# A nanobody against the molybdopterin synthase sulfur carrier subunit

The target is the bacterial molybdopterin synthase sulfur carrier subunit.

Target sequence: MKIKVKLYTTLEKYAKGKVLENNTIILHKDTTLQGLSHYLNIPNDNGIVFLVNDSLKDKEFGLHEGDEVKIFSFIAGG

Starting nanobody, numbered sequentially along the chain: QVQLQESGGGLVQAGGSLRLSCAASGSISSFFGMGWYRQAPGKEREFVATIFNIGIPAYADSVKGRFTISRDNAKNTVYLQMNSLKPEDTAVYYCAVARGLYSSGTLKVDYWGQGTQVTVSS

Here is the predicted structure of the unmutated complex.
């Protein structure tokens, strides 16, 4: 399953070595946002926002082929 | 404290457009998201749209493609352009400011406006 992932703010560093050309990641079918977060080693704390195709989704949302995922933290350095 | 004042609601025919405004007064320099929720009679309040402090918008699936949120940072004002309105968009629209998230990833709204009525007739 190919998806596009954009990481913002303090999360940008988690793309290193895991995101292909054009911000693409290959994941197992039926991967959730929580599964994606684990794959990227993003810390599991409060303050992580997931957008799928510009819609706010919770961590249990199941991803589909061609989804665009944006991930960012509301706690940017504090 | 923050006070939120909505304007721009009204009666409009299906297919029409409205622009809502929400002006914030007080200190909101550390907000995370500012946006809109709505509540129809007999239903729970539901998320419509927000714009995050980093300038990224988000929408409920039911309004995506029809509604556009924007913010004027200098005026602490958010706008909701609502196009292609449907009778099911009829609701009281509440401006909302969030400074955090619940662990589920949903917004913790800290401040609510009083609401502005939007009525879409067929």

Every structure and binding outcome here comes from computation rather than experiment.

## The binder loops around target Phe72 and Phe74

Design 1. Is it true that F52H, Y59M, L101G and L107Y together would impair recognition of the target?

Result: True, predicted recognition is impaired, and the starting design remains the current lead. In that lead, binder Phe52 lies against target Val49 and Phe72, while binder Leu101 covers target Gly47, Ile48, Val49 and Phe74. Histidine is more polar and glycine has no side chain, so lost hydrophobic packing is a plausible cause. The variant cannot be placed reliably, however, and no single substitution can be blamed.

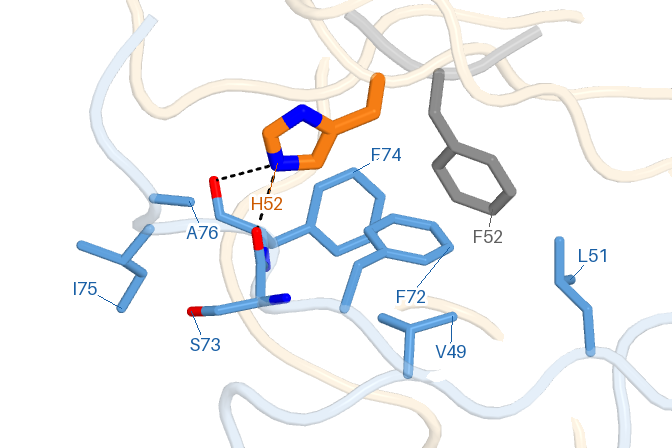
F52H near target Val49, Phe72 and Phe74, with the old side chain gray, the new one orange and target residues blue. Dashes in these pictures mark polar contacts in a single prediction; some don't hold up in repeat predictions, and the text doesn't count them.

Design 2. Do F32Y and I54L reduce the binder's affinity for the target?

Result: No, they raise its predicted affinity, and both are carried forward. On gaining a hydroxyl, binder residue 32 leaves target Val49 and Phe72, keeps Phe74 and reaches Ala76. Binder Leu54 meets target Thr9 and Phe72 just as isoleucine does, but branches farther from the backbone. Either substitution could account for the gain.

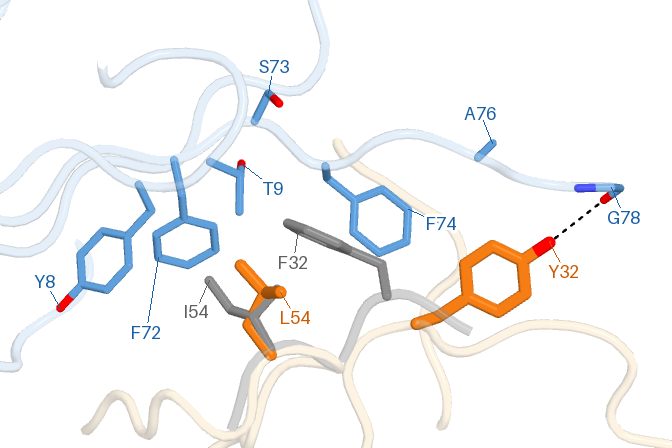
F32Y and I54L beside target Thr9, Phe72, Phe74 and Ala76.

Design 3. Can you tell me whether L54M improves or worsens binding?

Result: Neither; the prediction looks neutral, so leucine stays. Binder Met54 rests on the same target residues, Thr9 and Phe72, suggesting that a flexible, unbranched hydrophobic side chain serves about as well here.

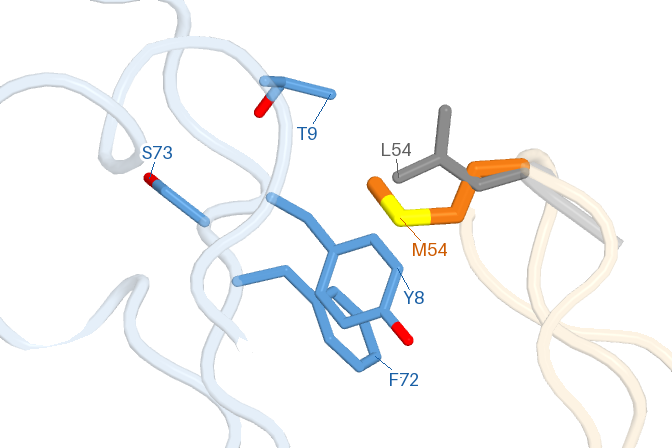
L54M next to target Tyr8, Thr9 and Phe72.

Design 4. Do Y32F and Y59F make this nanobody a better binder?

Result: No, a worse one by prediction, and neither is kept. Each removes a hydroxyl. In the current lead, binder Tyr32 contacts target Phe74 and Ala76, while binder Tyr59 hydrogen-bonds through its backbone to target Asp54 and Ser55. Phenylalanine could in principle do both jobs, and the variant has no dependable pose, so the contacts leave the loss unexplained.

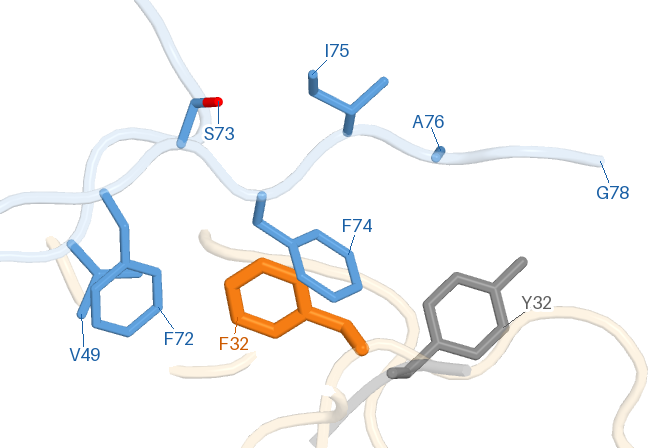
Y32F near target Phe72, Phe74 and Ala76, with the variant laid onto the earlier design's pose.

Design 5. Is the variant with F31I and Y32L going to bind the target worse?

Result: Yes, it is predicted to bind worse, and the current lead stands. Binder Phe31 has no lasting target contact to lose, whereas Tyr32 lies against target Phe74 and Ala76. Leucine may cover that surface less well than a ring, but the variant's placement is uncertain and the two effects cannot be separated.

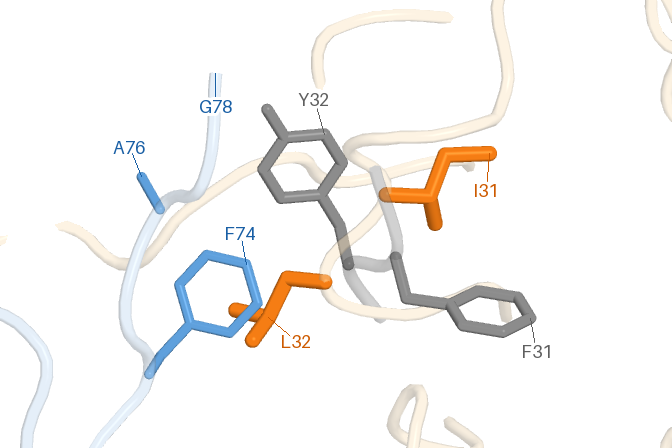
Y32L and F31I near target Phe74 and Ala76, with the variant superimposed on the earlier design's pose.

## The surface around target Val49 and Thr9

Design 6. What would you expect F52L to do to the strength of binding, if anything?

Result: Probably weaken it, according to the prediction, so Phe52 stays. This binder ring sits against target Val49 and Phe72, and with leucine no convincing complex emerges. Since leucine is also nonpolar, the position seems to need the size or flat face of the ring as well as its hydrophobicity.

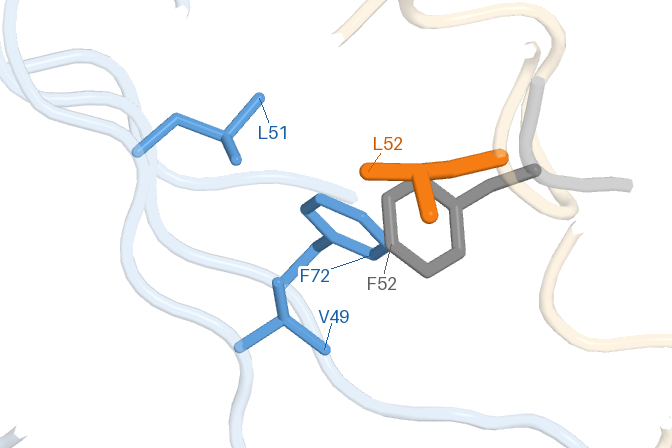
F52L facing target Val49, Leu51 and Phe72.

Design 7. L101F would impair recognition of the target: true or not?

Result: True, modelled recognition is impaired, and Leu101 is retained. In the current lead, this binder leucine fits against target Gly47 and Val49. A larger, rigid ring may be hard to accommodate there, although the variant's pose is too uncertain to show a clash.

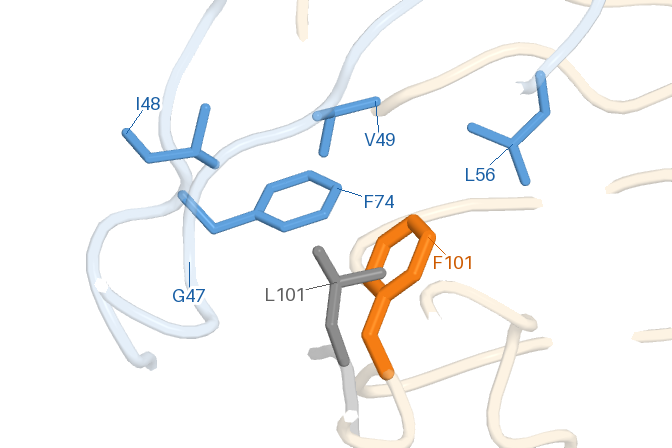
L101F beside target Gly47, Ile48, Val49 and Phe74.

Design 8. Does F52I reduce the binder's affinity for the target?

Result: Yes, it greatly reduces predicted affinity and is dropped. The binder again loses the ring that meets target Val49 and Phe72, and cannot be positioned reliably. Isoleucine fares worse than leucine, perhaps because branching next to the backbone adds an awkward shape to the loss of aromatic packing.

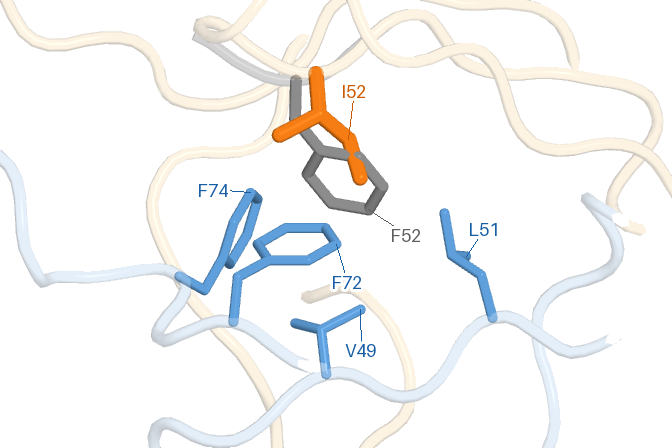
F52I opposite target Val49, Leu51, Phe72 and Phe74.

Design 9. Can you tell me whether combining F31S, L54F, P57T and A98V improves or worsens binding?

Result: Neither; computed binding is about the same, and the current lead is unchanged. Binder Phe54 keeps target Phe72 but loses Thr9, and binder Phe52 slips off target Val49. Binder Thr57, like proline, only grazes target Leu51 and Asp54, while binder Ser31 and Val98 make no consistent contact. Gains and losses may be cancelling.

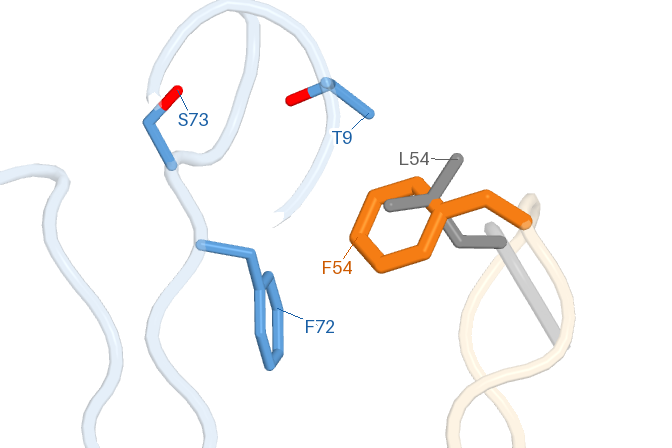
L54F near target Thr9, Phe72 and Ser73.

Design 10. Do L54P and L101F make this a better binder?

Result: No, it is predicted to be a worse one and is set aside. The replaced binder leucines contact target Thr9 and Phe72 (Leu54) and target Gly47 and Val49 (Leu101), and no trustworthy pose shows what their replacements do. L101F is already unfavorable alone, so this says little about proline at position 54.

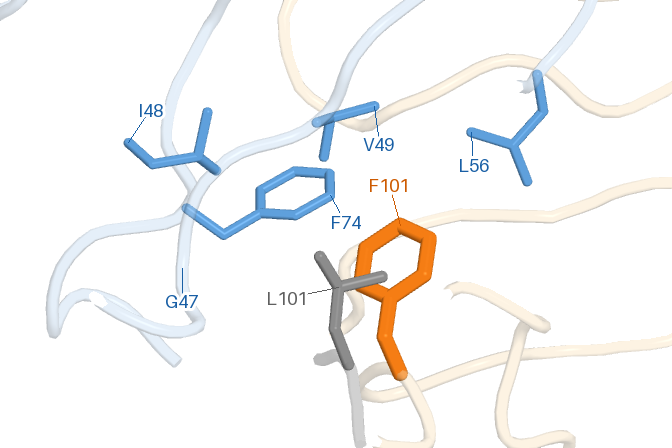
L101F near target Gly47, Val49, Leu56 and Phe74.

## The target loops bearing Phe74 and Lys59

Design 11. Is the F31S variant going to bind the target worse?

Result: No, it is expected to bind better, and it becomes the current lead. Binder Phe31 has no stable partner, whereas serine brushes target Phe74 and Ile75. Meanwhile, packing is lost between binder Tyr32 and target Phe74, and between binder Leu101 and target Gly47, so contacts alone do not explain the gain. Shedding an unused ring may let CDR1 settle differently, a benefit that the accompanying substitutions in design 9 may mask.

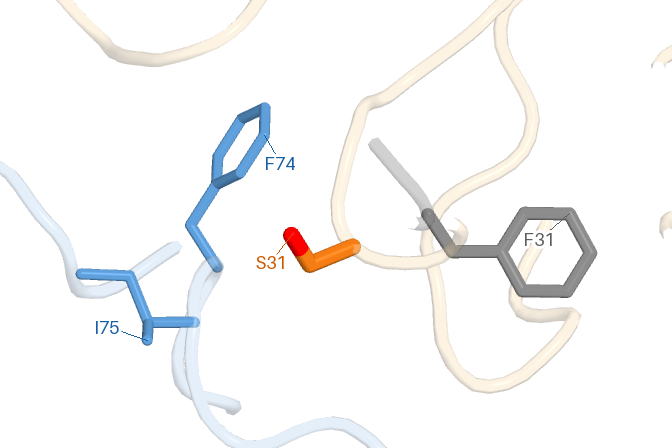
F31S beside target Phe74 and Ile75.

Design 12. What would you expect F52W and R99Y to do to binding strength, if anything?

Result: Probably weaken it greatly, the prediction says, and neither is kept. Binder Trp52 retains target Val49, Phe72 and Phe74 and also reaches Leu56, but the binder shifts on the target. Binder Tyr99 loses arginine's faint contact with target Phe74. The bulkier tryptophan may force the shift, though its effect is not isolated. An added contact need not mean a better fit.

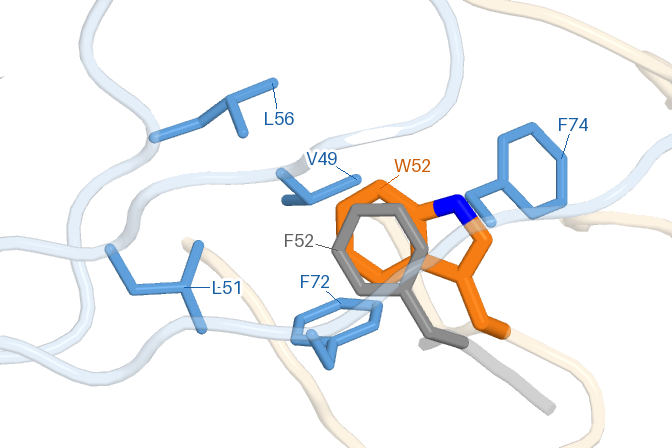
F52W among target Val49, Leu56, Phe72 and Phe74.

Design 13. Is it true that S104P would impair recognition of the target?

Result: Not true; predicted recognition improves, and Pro104 joins the current lead. Binder Ser104 only skims target Asp58 and Lys59, whereas proline rests against that lysine. Its ring offers a nonpolar surface suited to lysine's hydrocarbon stem, and it may also stiffen CDR3 in a useful shape.

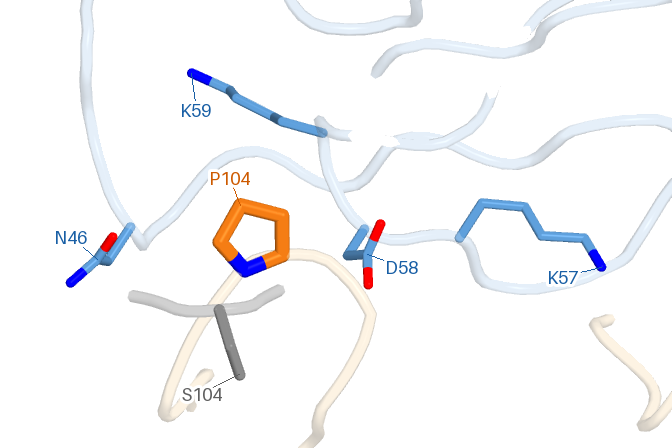
S104P near target Asp58 and Lys59, with the old binder laid onto the new pose.

## CDR2 and its neighbors, from target Leu51 to Phe74

Design 14. Do S31F, Y32M, I56V and A58M reduce the binder's affinity?

Result: Yes, computed affinity falls sharply, and the current lead holds. In that lead, binder Ser31 contacts target Ile75, binder Tyr32 grazes target Phe74, binder Ile56 meets target Tyr8 and Phe72, and binder Ala58 sits on target Leu51. The variant, which has no credible pose, undoes the favorable F31S, shortens residue 56 and enlarges residue 58. Any of the substitutions could contribute.

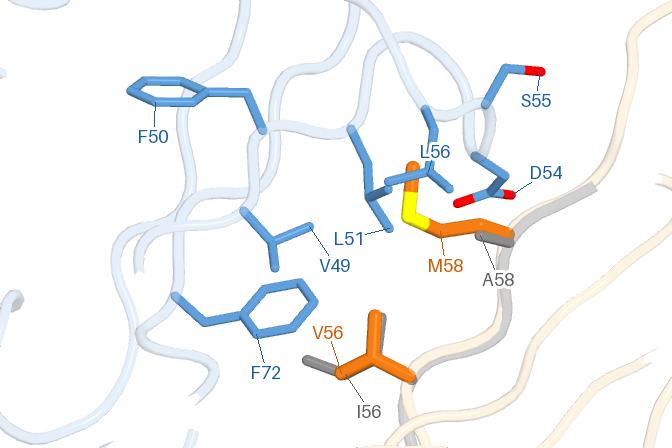
I56V and A58M near target Leu51 and Phe72, with the variant overlaid on the earlier design's pose.

Design 15. Can you tell me whether A58Y with Y59N improves or worsens binding?

Result: The pair worsens predicted binding greatly and is discarded. In the current lead, binder Ala58 touches target Leu51, and the backbone of binder Tyr59 hydrogen-bonds to target Ser55 and the backbone of target Asp54. Such bonds need the chains close together, which a bulky Tyr58 might prevent. The variant's placement is unresolved, and Y59N may also matter.

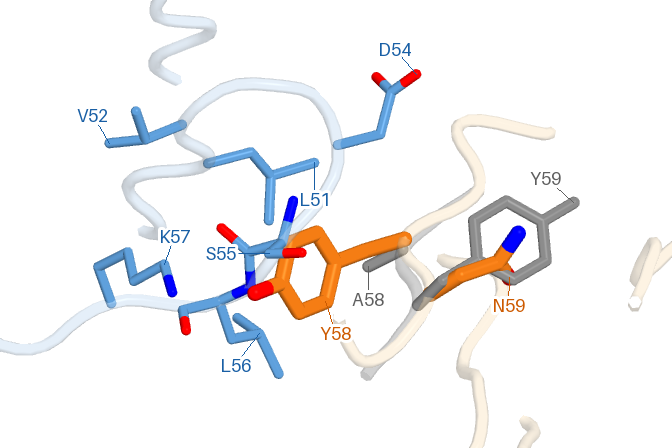
A58Y and Y59N near target Leu51, Asp54 and Ser55, with the variant laid onto the earlier design's pose.

Design 16. Do G33S, N53S, R99K and D110K make this a better binder?

Result: Yes, they are predicted to, and all four are carried forward. Binder Ser33 lies against target Phe74, which glycine scarcely reaches. Binder Ser53 hydrogen-bonds to that residue's backbone, where asparagine has no regular partner. Binder residue 99 still only brushes target Phe74, and binder residue 110 stays out of steady contact. The serines offer the likeliest explanation, but none of the four is tested alone, including the charge reversal at 110.

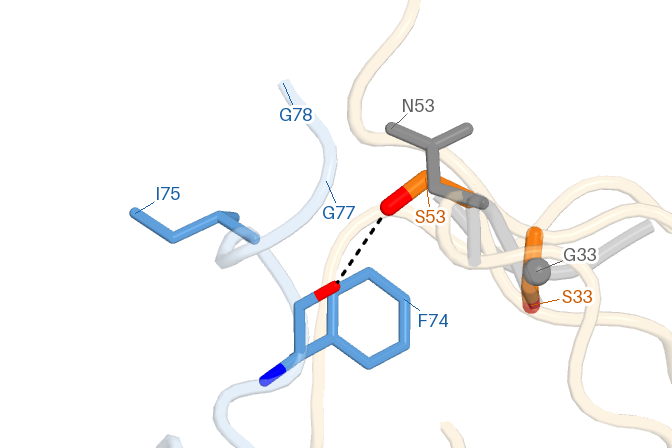
N53S and G33S beside target Phe74 and Ile75.

Design 17. Is the A58G variant going to bind the target worse?

Result: No, about equally by prediction, so alanine stays. Without its methyl group, binder residue 58 only grazes target Leu51 and Asp54. Binder Tyr59 trades its hydrogen bond to target Ser55 for one with the backbone of target Leu56. Binder Leu101 and Pro104 gain packing on target Phe74 and Phe50, respectively, and these adjustments may offset the loss.

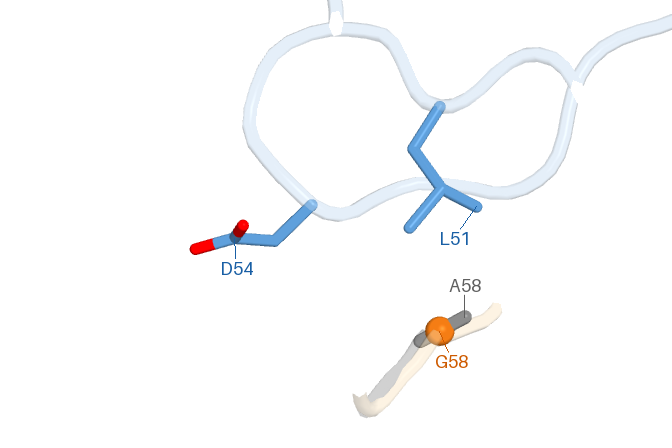
A58G next to target Leu51 and Asp54.

Design 18. What would you expect P57S and A98I to do to the strength of binding, if anything?

Result: Probably nothing, going by the prediction, and neither is adopted. Binder Ser57 stays at the fringe of target Leu51 and Asp54, as proline does. Binder Ile98 turns alanine's glancing contact with target Phe74 into fuller packing, yet the pair brings no clear benefit.

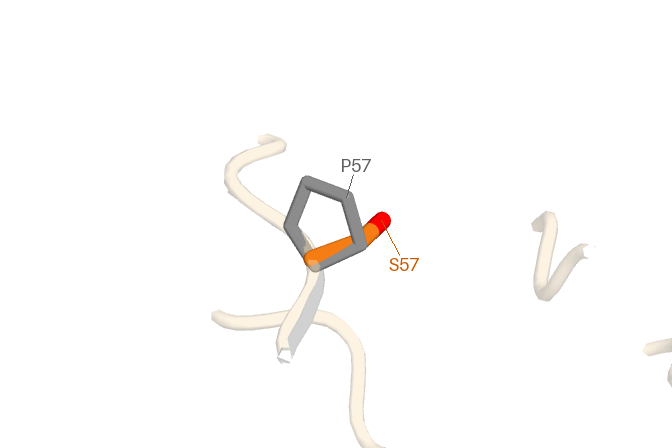
P57S, with no target residue close enough to be drawn.

## The whole interface

Design 16 is the best overall and is predicted to bind far better than the starting nanobody, with a confidently modelled interface. It carries F31S, F32Y, G33S, N53S, I54L, R99K, S104P and D110K.

Final sequence: QVQLQESGGGLVQAGGSLRLSCAASGSISSSYSMGWYRQAPGKEREFVATIFSLGIPAYADSVKGRFTISRDNAKNTVYLQMNSLKPEDTAVYYCAVAKGLYSPGTLKVKYWGQGTQVTVSS

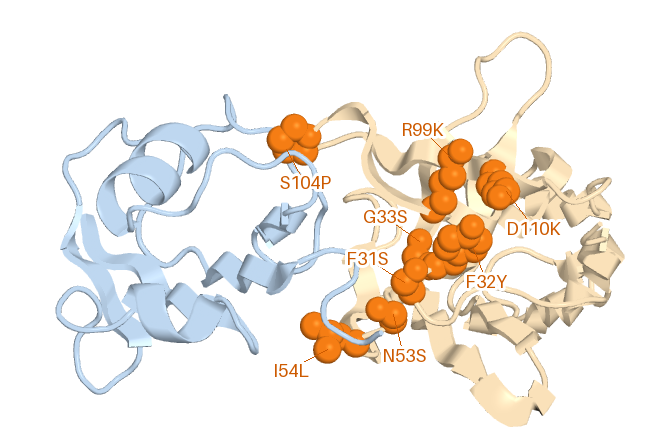
The final complex, with the target pale blue, the binder pale orange and the side chains that differ from the start as orange spheres.

What does this target want from a binder? The predictions favor well-fitted hydrophobic side chains over target Val49, Phe72 and Phe74. At binder position 52 that means phenylalanine: leucine and isoleucine lose alone, and histidine and tryptophan lose in combinations. Binder position 101 prefers leucine to phenylalanine against target Val49. Binder position 54 accepts leucine or methionine, and it joins Ile56 in covering target Tyr8 and Phe72.

Around that patch, the predictions favor compact binder residues: serine at 31 against target Ile75, proline at 104 against target Asp58 and Lys59 and, as part of a group of substitutions, serines at 33 and 53 against target Phe74. Alanine or glycine suits binder position 58, beside the backbone hydrogen bonds of Tyr59. The final model also has binder Leu107 on target Leu56, a salt bridge from binder Asp61 to target Lys57, and hydrogen bonds from binder Lys64 to target Asn53 and Ser55, though their individual worth is untested.

The predictions argue most clearly against replacing binder Phe52 or putting phenylalanine at 101. Bulk at 58 and replacements of Tyr32 or Tyr59 also look best avoided, although that evidence comes only from combined substitutions.